User: The target is a DUF3368 domain-containing protein from Cyanophyceae.

Target sequence: MIDEQLGRQIAIEHNLKITGILGILIEAKRQGFIPLVKPILDDLINIAQFWVNPSLYNRILSIVRES

Starting nanobody, numbered sequentially along the chain: QVQLVESGGGLVQAGGSLRLSCAVSGRTFGIIYNGWFRQAPGKEREFVAGITSFSGRTYVADSAKGRFTISRDNAKNSVYLQMDSLKPEDTALYYCAALALRPRPFTLVLGGAAYWGQGTQVTVSS

Predicted starting complex, target first:
Amino acid sequence: MIDEQLGRQIAIEHNLKITGILGILIEAKRQGFIPLVKPILDDLINIAQFWVNPSLYNRILSIVRES
Amino acid sequence: QVQLVESGGGLVQAGGSLRLSCAVSGRTFGIIYNGWFRQAPGKEREFVAGITSFSGRTYVADSAKGRFTISRDNAKNSVYLQMDSLKPEDTALYYCAALALRPRPFTLVLGGAAYWGQGTQVTVSS
């Protein structure tokens, strides 16, 4: 029970951080500040150890037309 | 916060080279990307080159591929743009830029902040 509640809270907090970061990257590309979202997102996943659901990852790259 | 100061611009003959420098100072924590942009009179500002903070992966605009190289020296907190085989159409005001992720007070959401330098003029004569 406690472990399940702690796990849920951690996932909610992580999802809020991921959603915020993805929005920042999408907007930065829209404004022409970065040319590509994928390299930065991959750095966050592979080096900064952010976890992103594979279907969300693919959807974000489709939205920014980098799939 | 973050200060970006460009240097190394000037007048150069077509076919020549210049190296632009961007000194990065202040609260540099959270910078995830640095870029070089340029703006010629009467034109929109355009991307030239970028480098990611974690992996150092680089990207160069098609108009500059094979001629411009972006690099970073973490020990000097500096980002560089080596410009070779310069053409008159490269004449522009060149800006250094940084994208940082910042914690927002009283929330779990990260904010984004973009920082720009003042620009350094590059003029390529034919």
């Amino acid at each position: 029970m406690i472990d399940e509640q702690l796990g849920r809270q951690i996932a909610i907090e992580h999802n809020l951080k991921i959603t915020g970061i993805l929005g920042i990257l999408i907007e930065a590309k829209r404004q022409g500040f970065i040319p590509l979202v994928k390299p930065i997102l991959d750095d966050l996943i592979n080096i900064a150890q952010f976890w992103v659901n594979p279907s969300l990852y693919n959807r974000i790259l489709s939205i920014v037309r980098e799939s | 916060q973050v200060q970006l100061v460009e240097s190394g611009g000037g007048l150069v003959q077509a076919g020549g080279s210049l190296r632009l420098s961007c000194a990065v100072s202040g609260r540099t924590f959270g910078i995830i990307y640095n870029g070089w942009f340029r703006q010629a009179p009467g034109k929109e500002r355009e991307f030239v080159a970028g480098i990611t903070s974690f992996s150092g992966r680089t990207y160069v605009a098609d108009s500059a591929k094979g001629r411009f190289t972006i690099s970073r020296d973490n020990a000097k907190n500096s980002v560089y743009l080596q410009m070779d085989s310069l053409k008159p159409e490269d004449t522009a005001l060149y800006y250094c830029a940084a994208l940082a992720l910042r914690p927002r007070p009283f929330t779990l959401v990260l904010g984004g902040a973009a920082y720009w330098g003042q620009g350094t003029q590059v003029t390529v004569s034919s």

Advisor: All structures and binding outcomes here come from prediction, not measurement.

User: What does S53A do in the first trial?

Advisor: It is computed to be favorable and becomes the incumbent. This CDR2 serine has no steady target contact, and alanine only grazes target D43. However, the backbone of neighboring F54 gains a hydrogen bond to D43, so the benefit may be indirect.

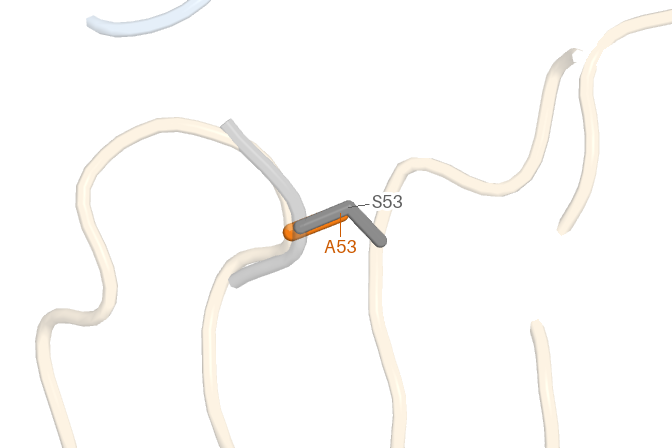
S53A, with no target residue near enough to draw; close-ups show old side chains gray, new ones orange and target residues blue. Dashes in these pictures mark polar contacts in a single prediction; some don't hold up in repeat predictions, and the text doesn't count them.

User: What about I32N in CDR1?

Advisor: The change is computed to be strongly unfavorable. Isoleucine packs against target I40, whereas the asparagine variant cannot be placed with confidence. A polar amide probably suits this hydrophobic spot poorly.

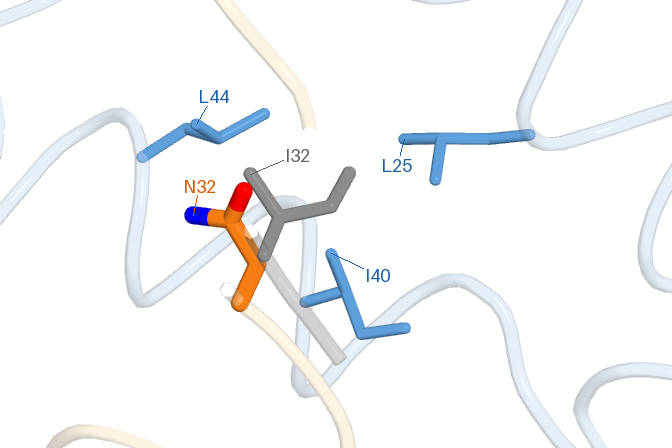
I32N beside target L25, I40 and L44.

User: And L99N in CDR3?

Advisor: This too is computed to be highly unfavorable. Leucine rests on target F33, and with asparagine no reliable pose emerges. The ring likely needs a nonpolar partner.

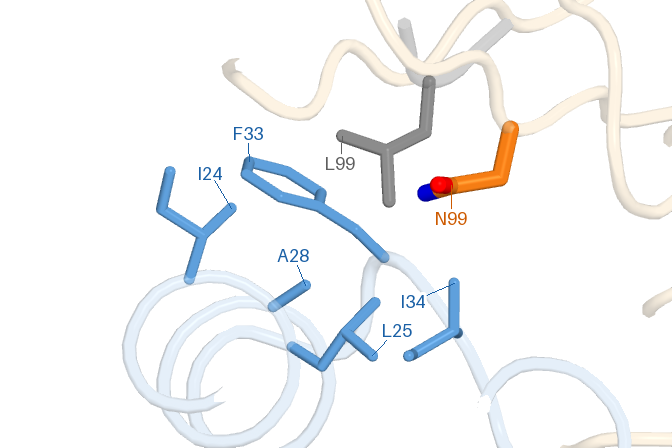
L99N near target A28, F33 and I34.

User: How do Y33F, R57E, L99I and L108A fare together?

Advisor: They are computed to be very unfavorable, leaving the binding mode uncertain. In the incumbent, Y33 packs on target I34, P35 and I40, L99 meets target F33, R57 skims target P39, and L108 has no steady contact. No single change can be blamed.

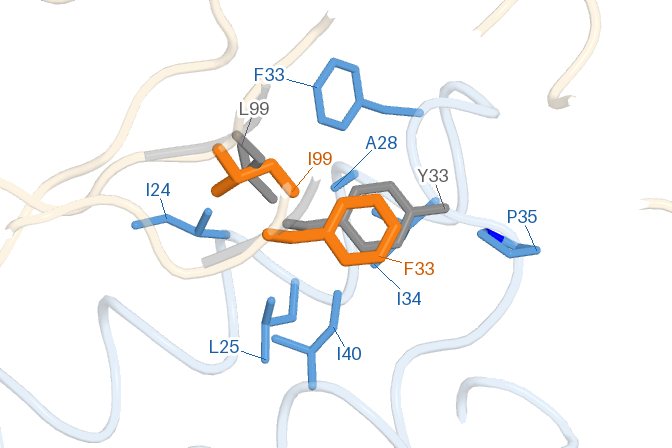
Y33F and L99I near target F33, I34, P35 and I40.

User: What does Y33D do alone?

Advisor: Aspartate is computed to be strongly unfavorable. A short, charged side chain replaces the CDR1 ring lying across target I34, P35 and I40, and no dependable pose remains. That patch probably needs broad nonpolar cover.

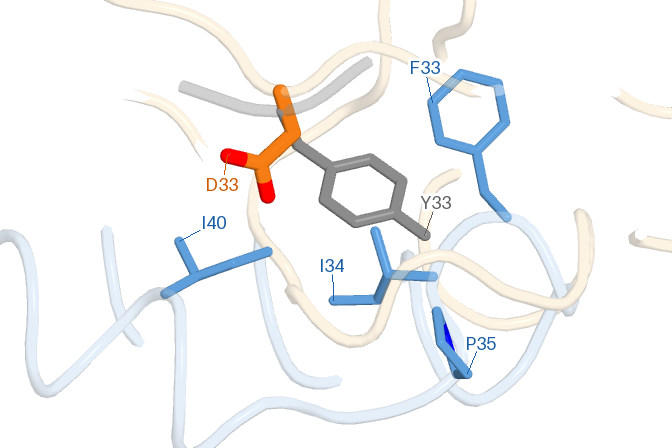
Y33D, laid onto the earlier pose, with target I34, P35 and I40.

User: What happens with S55N and L108Y?

Advisor: The pair is computed to be unfavorable. Y108 in CDR3 gains packing and a hydrogen bond with target E13, and F54 reaches target L44. N55 in CDR2 still hydrogen-bonds to target D43, but the backbone bonds from binder positions 54 and 55 disappear, as does I32's packing on target I40. Those losses may outweigh the gains.

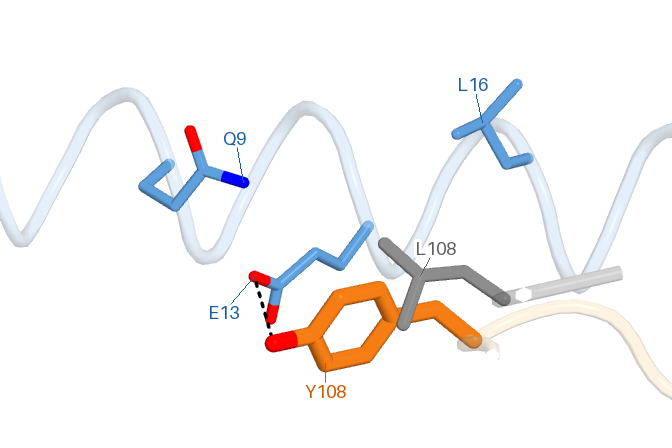
L108Y beside target Q9, E13 and L16.

User: How does Y33E fare?

Advisor: It is computed to be heavily unfavorable, with no trustworthy pose. Glutamate reaches farther than aspartate, but still offers charge where tyrosine covers the target's nonpolar I34, P35 and I40.

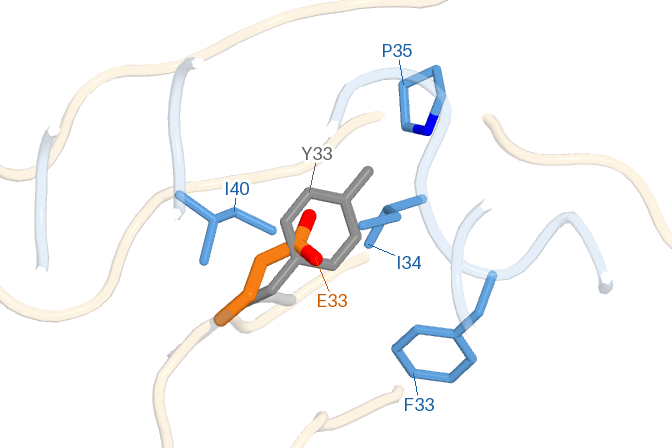
Y33E with target I34, P35 and I40.

User: And Y33G?

Advisor: Glycine is also computed to be very unfavorable, and the binder's placement becomes unclear. It removes the packing on target I34, P35 and I40 without adding charge, suggesting that losing the ring is itself costly.

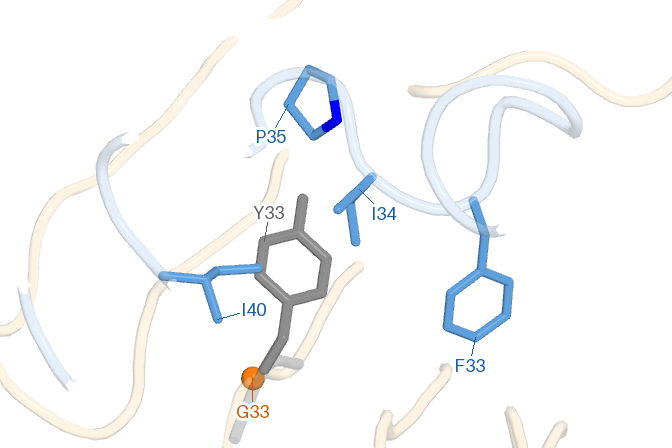
Y33G, laid onto the earlier pose, with target I34, P35 and I40.

User: What about Y33H?

Advisor: This change is computed to be strongly unfavorable, again without a credible pose. Histidine keeps a ring, but a smaller, more polar one that presumably cannot reproduce tyrosine's fit on the same patch.

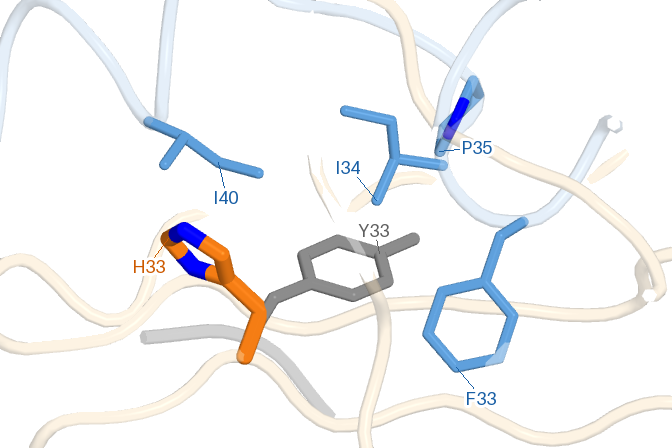
Y33H, laid onto the earlier pose, with target I34, P35 and I40.

User: How do I32V, F54N, A97D and Y115I combine?

Advisor: Together they are computed to be unfavorable. V32 still meets target I40, and N54 stays on target D43 and I47 but loses the backbone bond. In CDR3, D97 puts a charge against target F33, and I115 loses tyrosine's light touch there. The pose shifts, with framework R45 bonding to the backbone of target Q31. The charge may hurt, but its effect is not isolated.

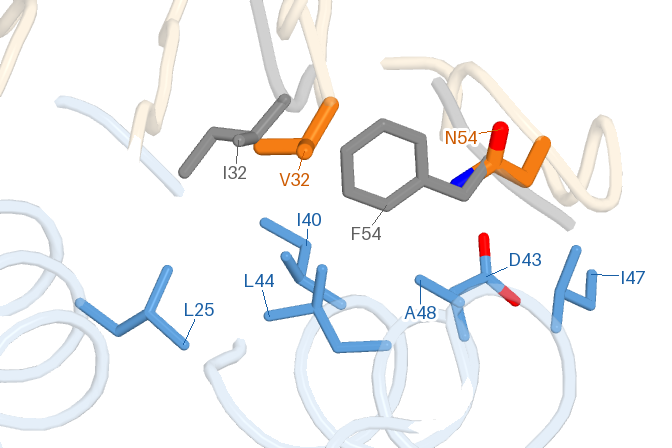
F54N and I32V near target I40, D43 and I47.

User: What does F54L do?

Advisor: Leucine is computed to be favorable, making this the incumbent. It keeps the packing on target D43 and I47, although the backbone bond to D43 goes. An aromatic ring seems unnecessary here, but the contacts do not explain the gain.

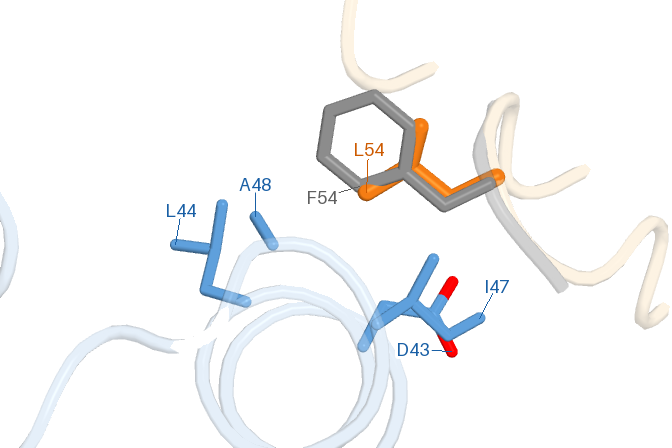
F54L beside target D43, L44, I47 and A48.

User: And Y33I with L99E?

Advisor: That combination is computed to be highly unfavorable, and no pose is convincing. It removes the tyrosine from target I34, P35 and I40 while swapping the leucine on target F33 for a charged residue. Either could be responsible.

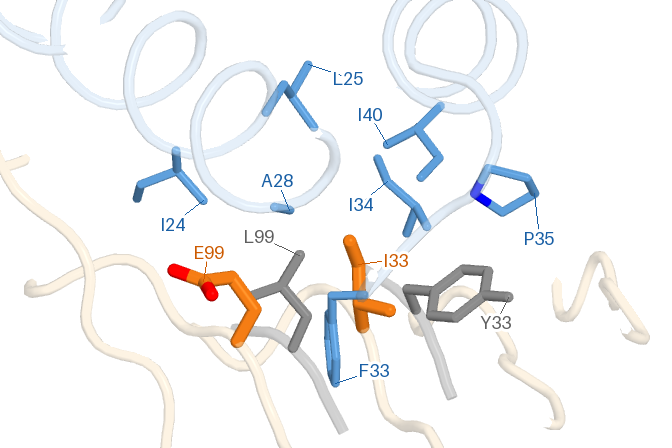
Y33I and L99E near target F33, I34, P35 and I40.

User: What comes of P103L and L110F in CDR3?

Advisor: They are computed to be favorable, and both are carried forward. Position 103 has no steady contact before or after. F110 keeps leucine's packing on target I21 and trades target K17 for F50. The aromatic contact may help, though removing proline could also reshape the loop.

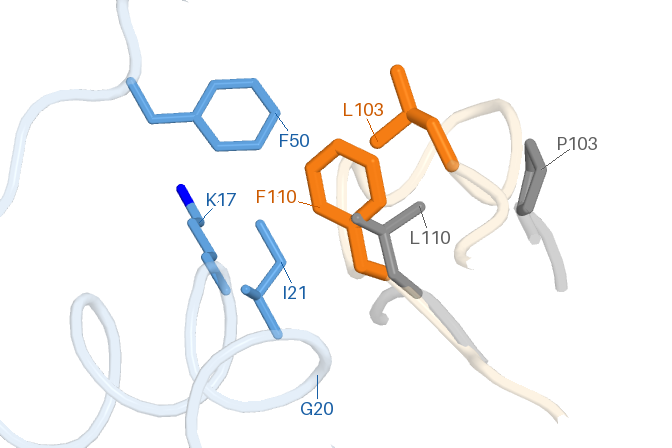
L110F and P103L with target K17, G20, I21 and F50.

User: How about G111E?

Advisor: It is computed to be neutral, so the incumbent stays. Glycine and glutamate both just brush target I24, suggesting that this CDR3 position has room to spare. Binder T52 gains packing on target P39 without evident benefit.

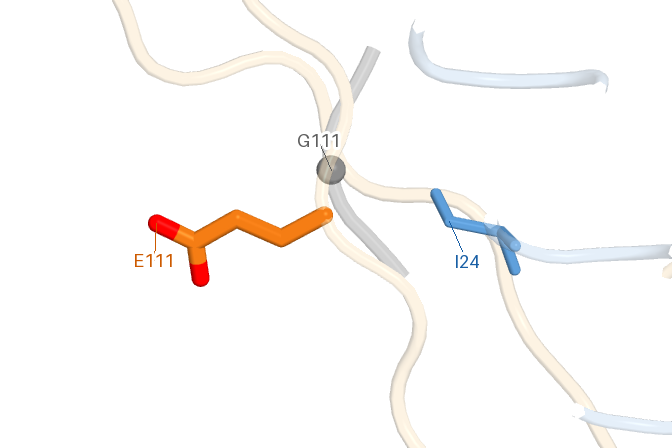
G111E beside target I24.

User: What does L99T do?

Advisor: Threonine is computed to be strongly unfavorable. It only grazes target F33 and I34, where leucine packs on F33. Binder A97 also loses F33, and F110 loses target F50. New contacts from F37 to target G32 and from L103 to target I21 apparently cannot compensate. As with asparagine, a smaller, more polar residue seems inadequate.

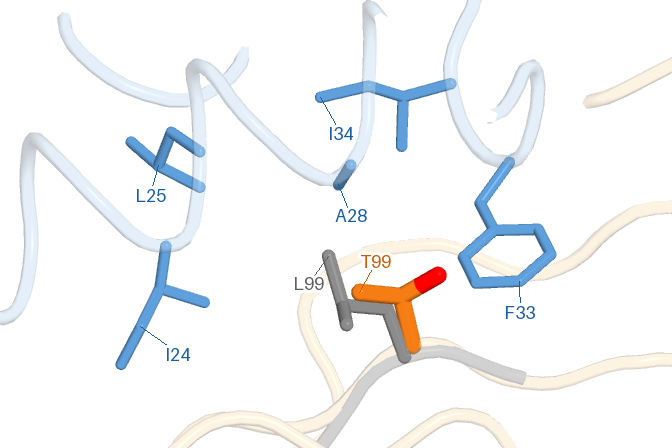
L99T near target A28, F33 and I34.

User: What about I32L, R57K, L101I and R102D?

Advisor: The set is computed to be favorable and becomes the incumbent. L32 keeps target I40 and adds L44. In CDR3, I101 keeps target I21 but gives up I24 and L44, while A113 picks up I24. K57 still skims target P39, and position 102 remains without steady contact. Binder F37 gains target G32, and F110 leaves target I21 and F50. The hydrophobic packing may be better distributed, but no change earns credit alone.

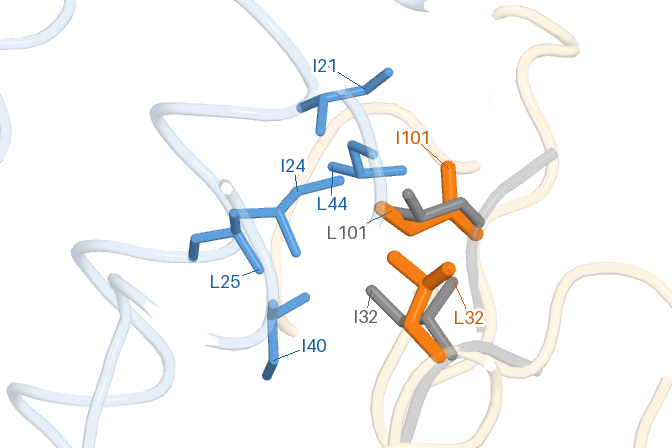
L101I and I32L with target I21, I24, I40 and L44.

User: How do Y33L and S55P fare?

Advisor: They are computed to be very unfavorable, with no well-defined pose. Leucine replaces the ring on target I34, P35 and I40. Proline lacks both the hydroxyl and the backbone NH that serine can offer target D43. Either loss could matter.

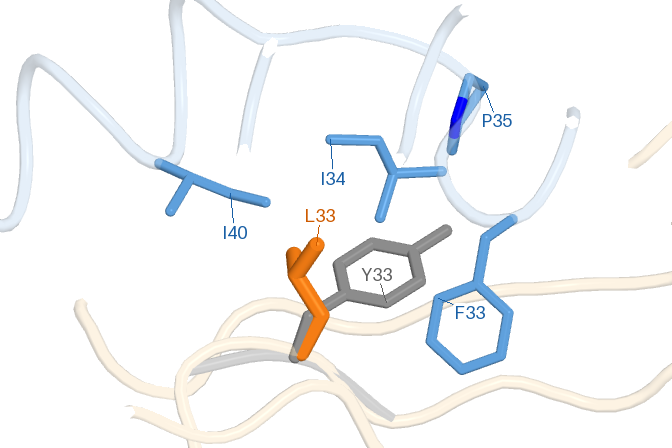
Y33L, laid onto the earlier pose, with target I34, P35 and I40.

User: And L32E with A113M?

Advisor: This pair is computed to be strongly unfavorable. E32 keeps target L44 but loses I40, and M113 loses alanine's contact with target I24, although I101 gains target L25. Charge on a hydrophobic surface is a plausible cause, consistent with I32N, but methionine may contribute.

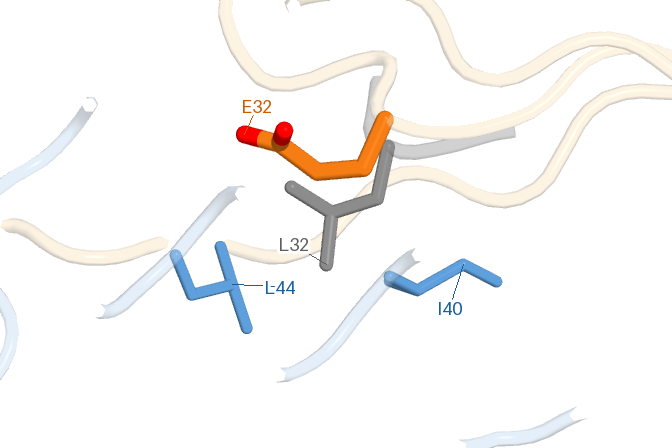
L32E beside target I40 and L44.

User: Which design is best overall, and what does this target want?

Advisor: The best carries I32L, S53A, F54L, R57K, L101I, R102D, P103L and L110F. It is predicted to bind far better than the start, with a confidently modelled interface.

Its sequence: QVQLVESGGGLVQAGGSLRLSCAVSGRTFGILYNGWFRQAPGKEREFVAGITALSGKTYVADSAKGRFTISRDNAKNSVYLQMDSLKPEDTALYYCAALAIDLRPFTLVFGGAAYWGQGTQVTVSS

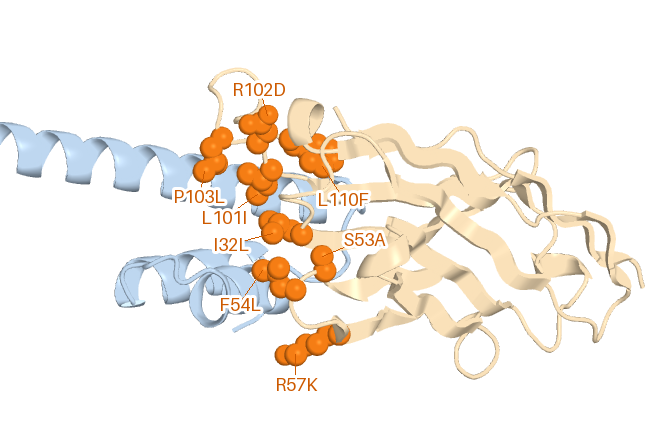
The final complex, with the target pale blue, the binder pale orange and side chains that differ from the start as orange spheres.

The predictions favor broad hydrophobic cover. Target F33 is surrounded by binder F37, A97, L99, A114, W116 and F110, which in this model also meets target E27, A28 and Q31. Binder Y33 covers target I34, P35 and I40, with F47 and Y59 also on P35. Tyrosine at 33 and leucine at 99 look most worth keeping, although their nonpolar substitutes appear only alongside other changes.

Aliphatic side chains suit the neighboring surface: binder L32 on target I40 and L44, L54 on target I47, and I101 and L103 on target I21. The main polar anchor is target D43, where the predictions favor keeping binder S55 and its hydrogen bonds. They disfavor polar or charged replacements at binder positions 32, 33 and 99, and shrinking 33 or 99, while peripheral position 111 tolerates a charge.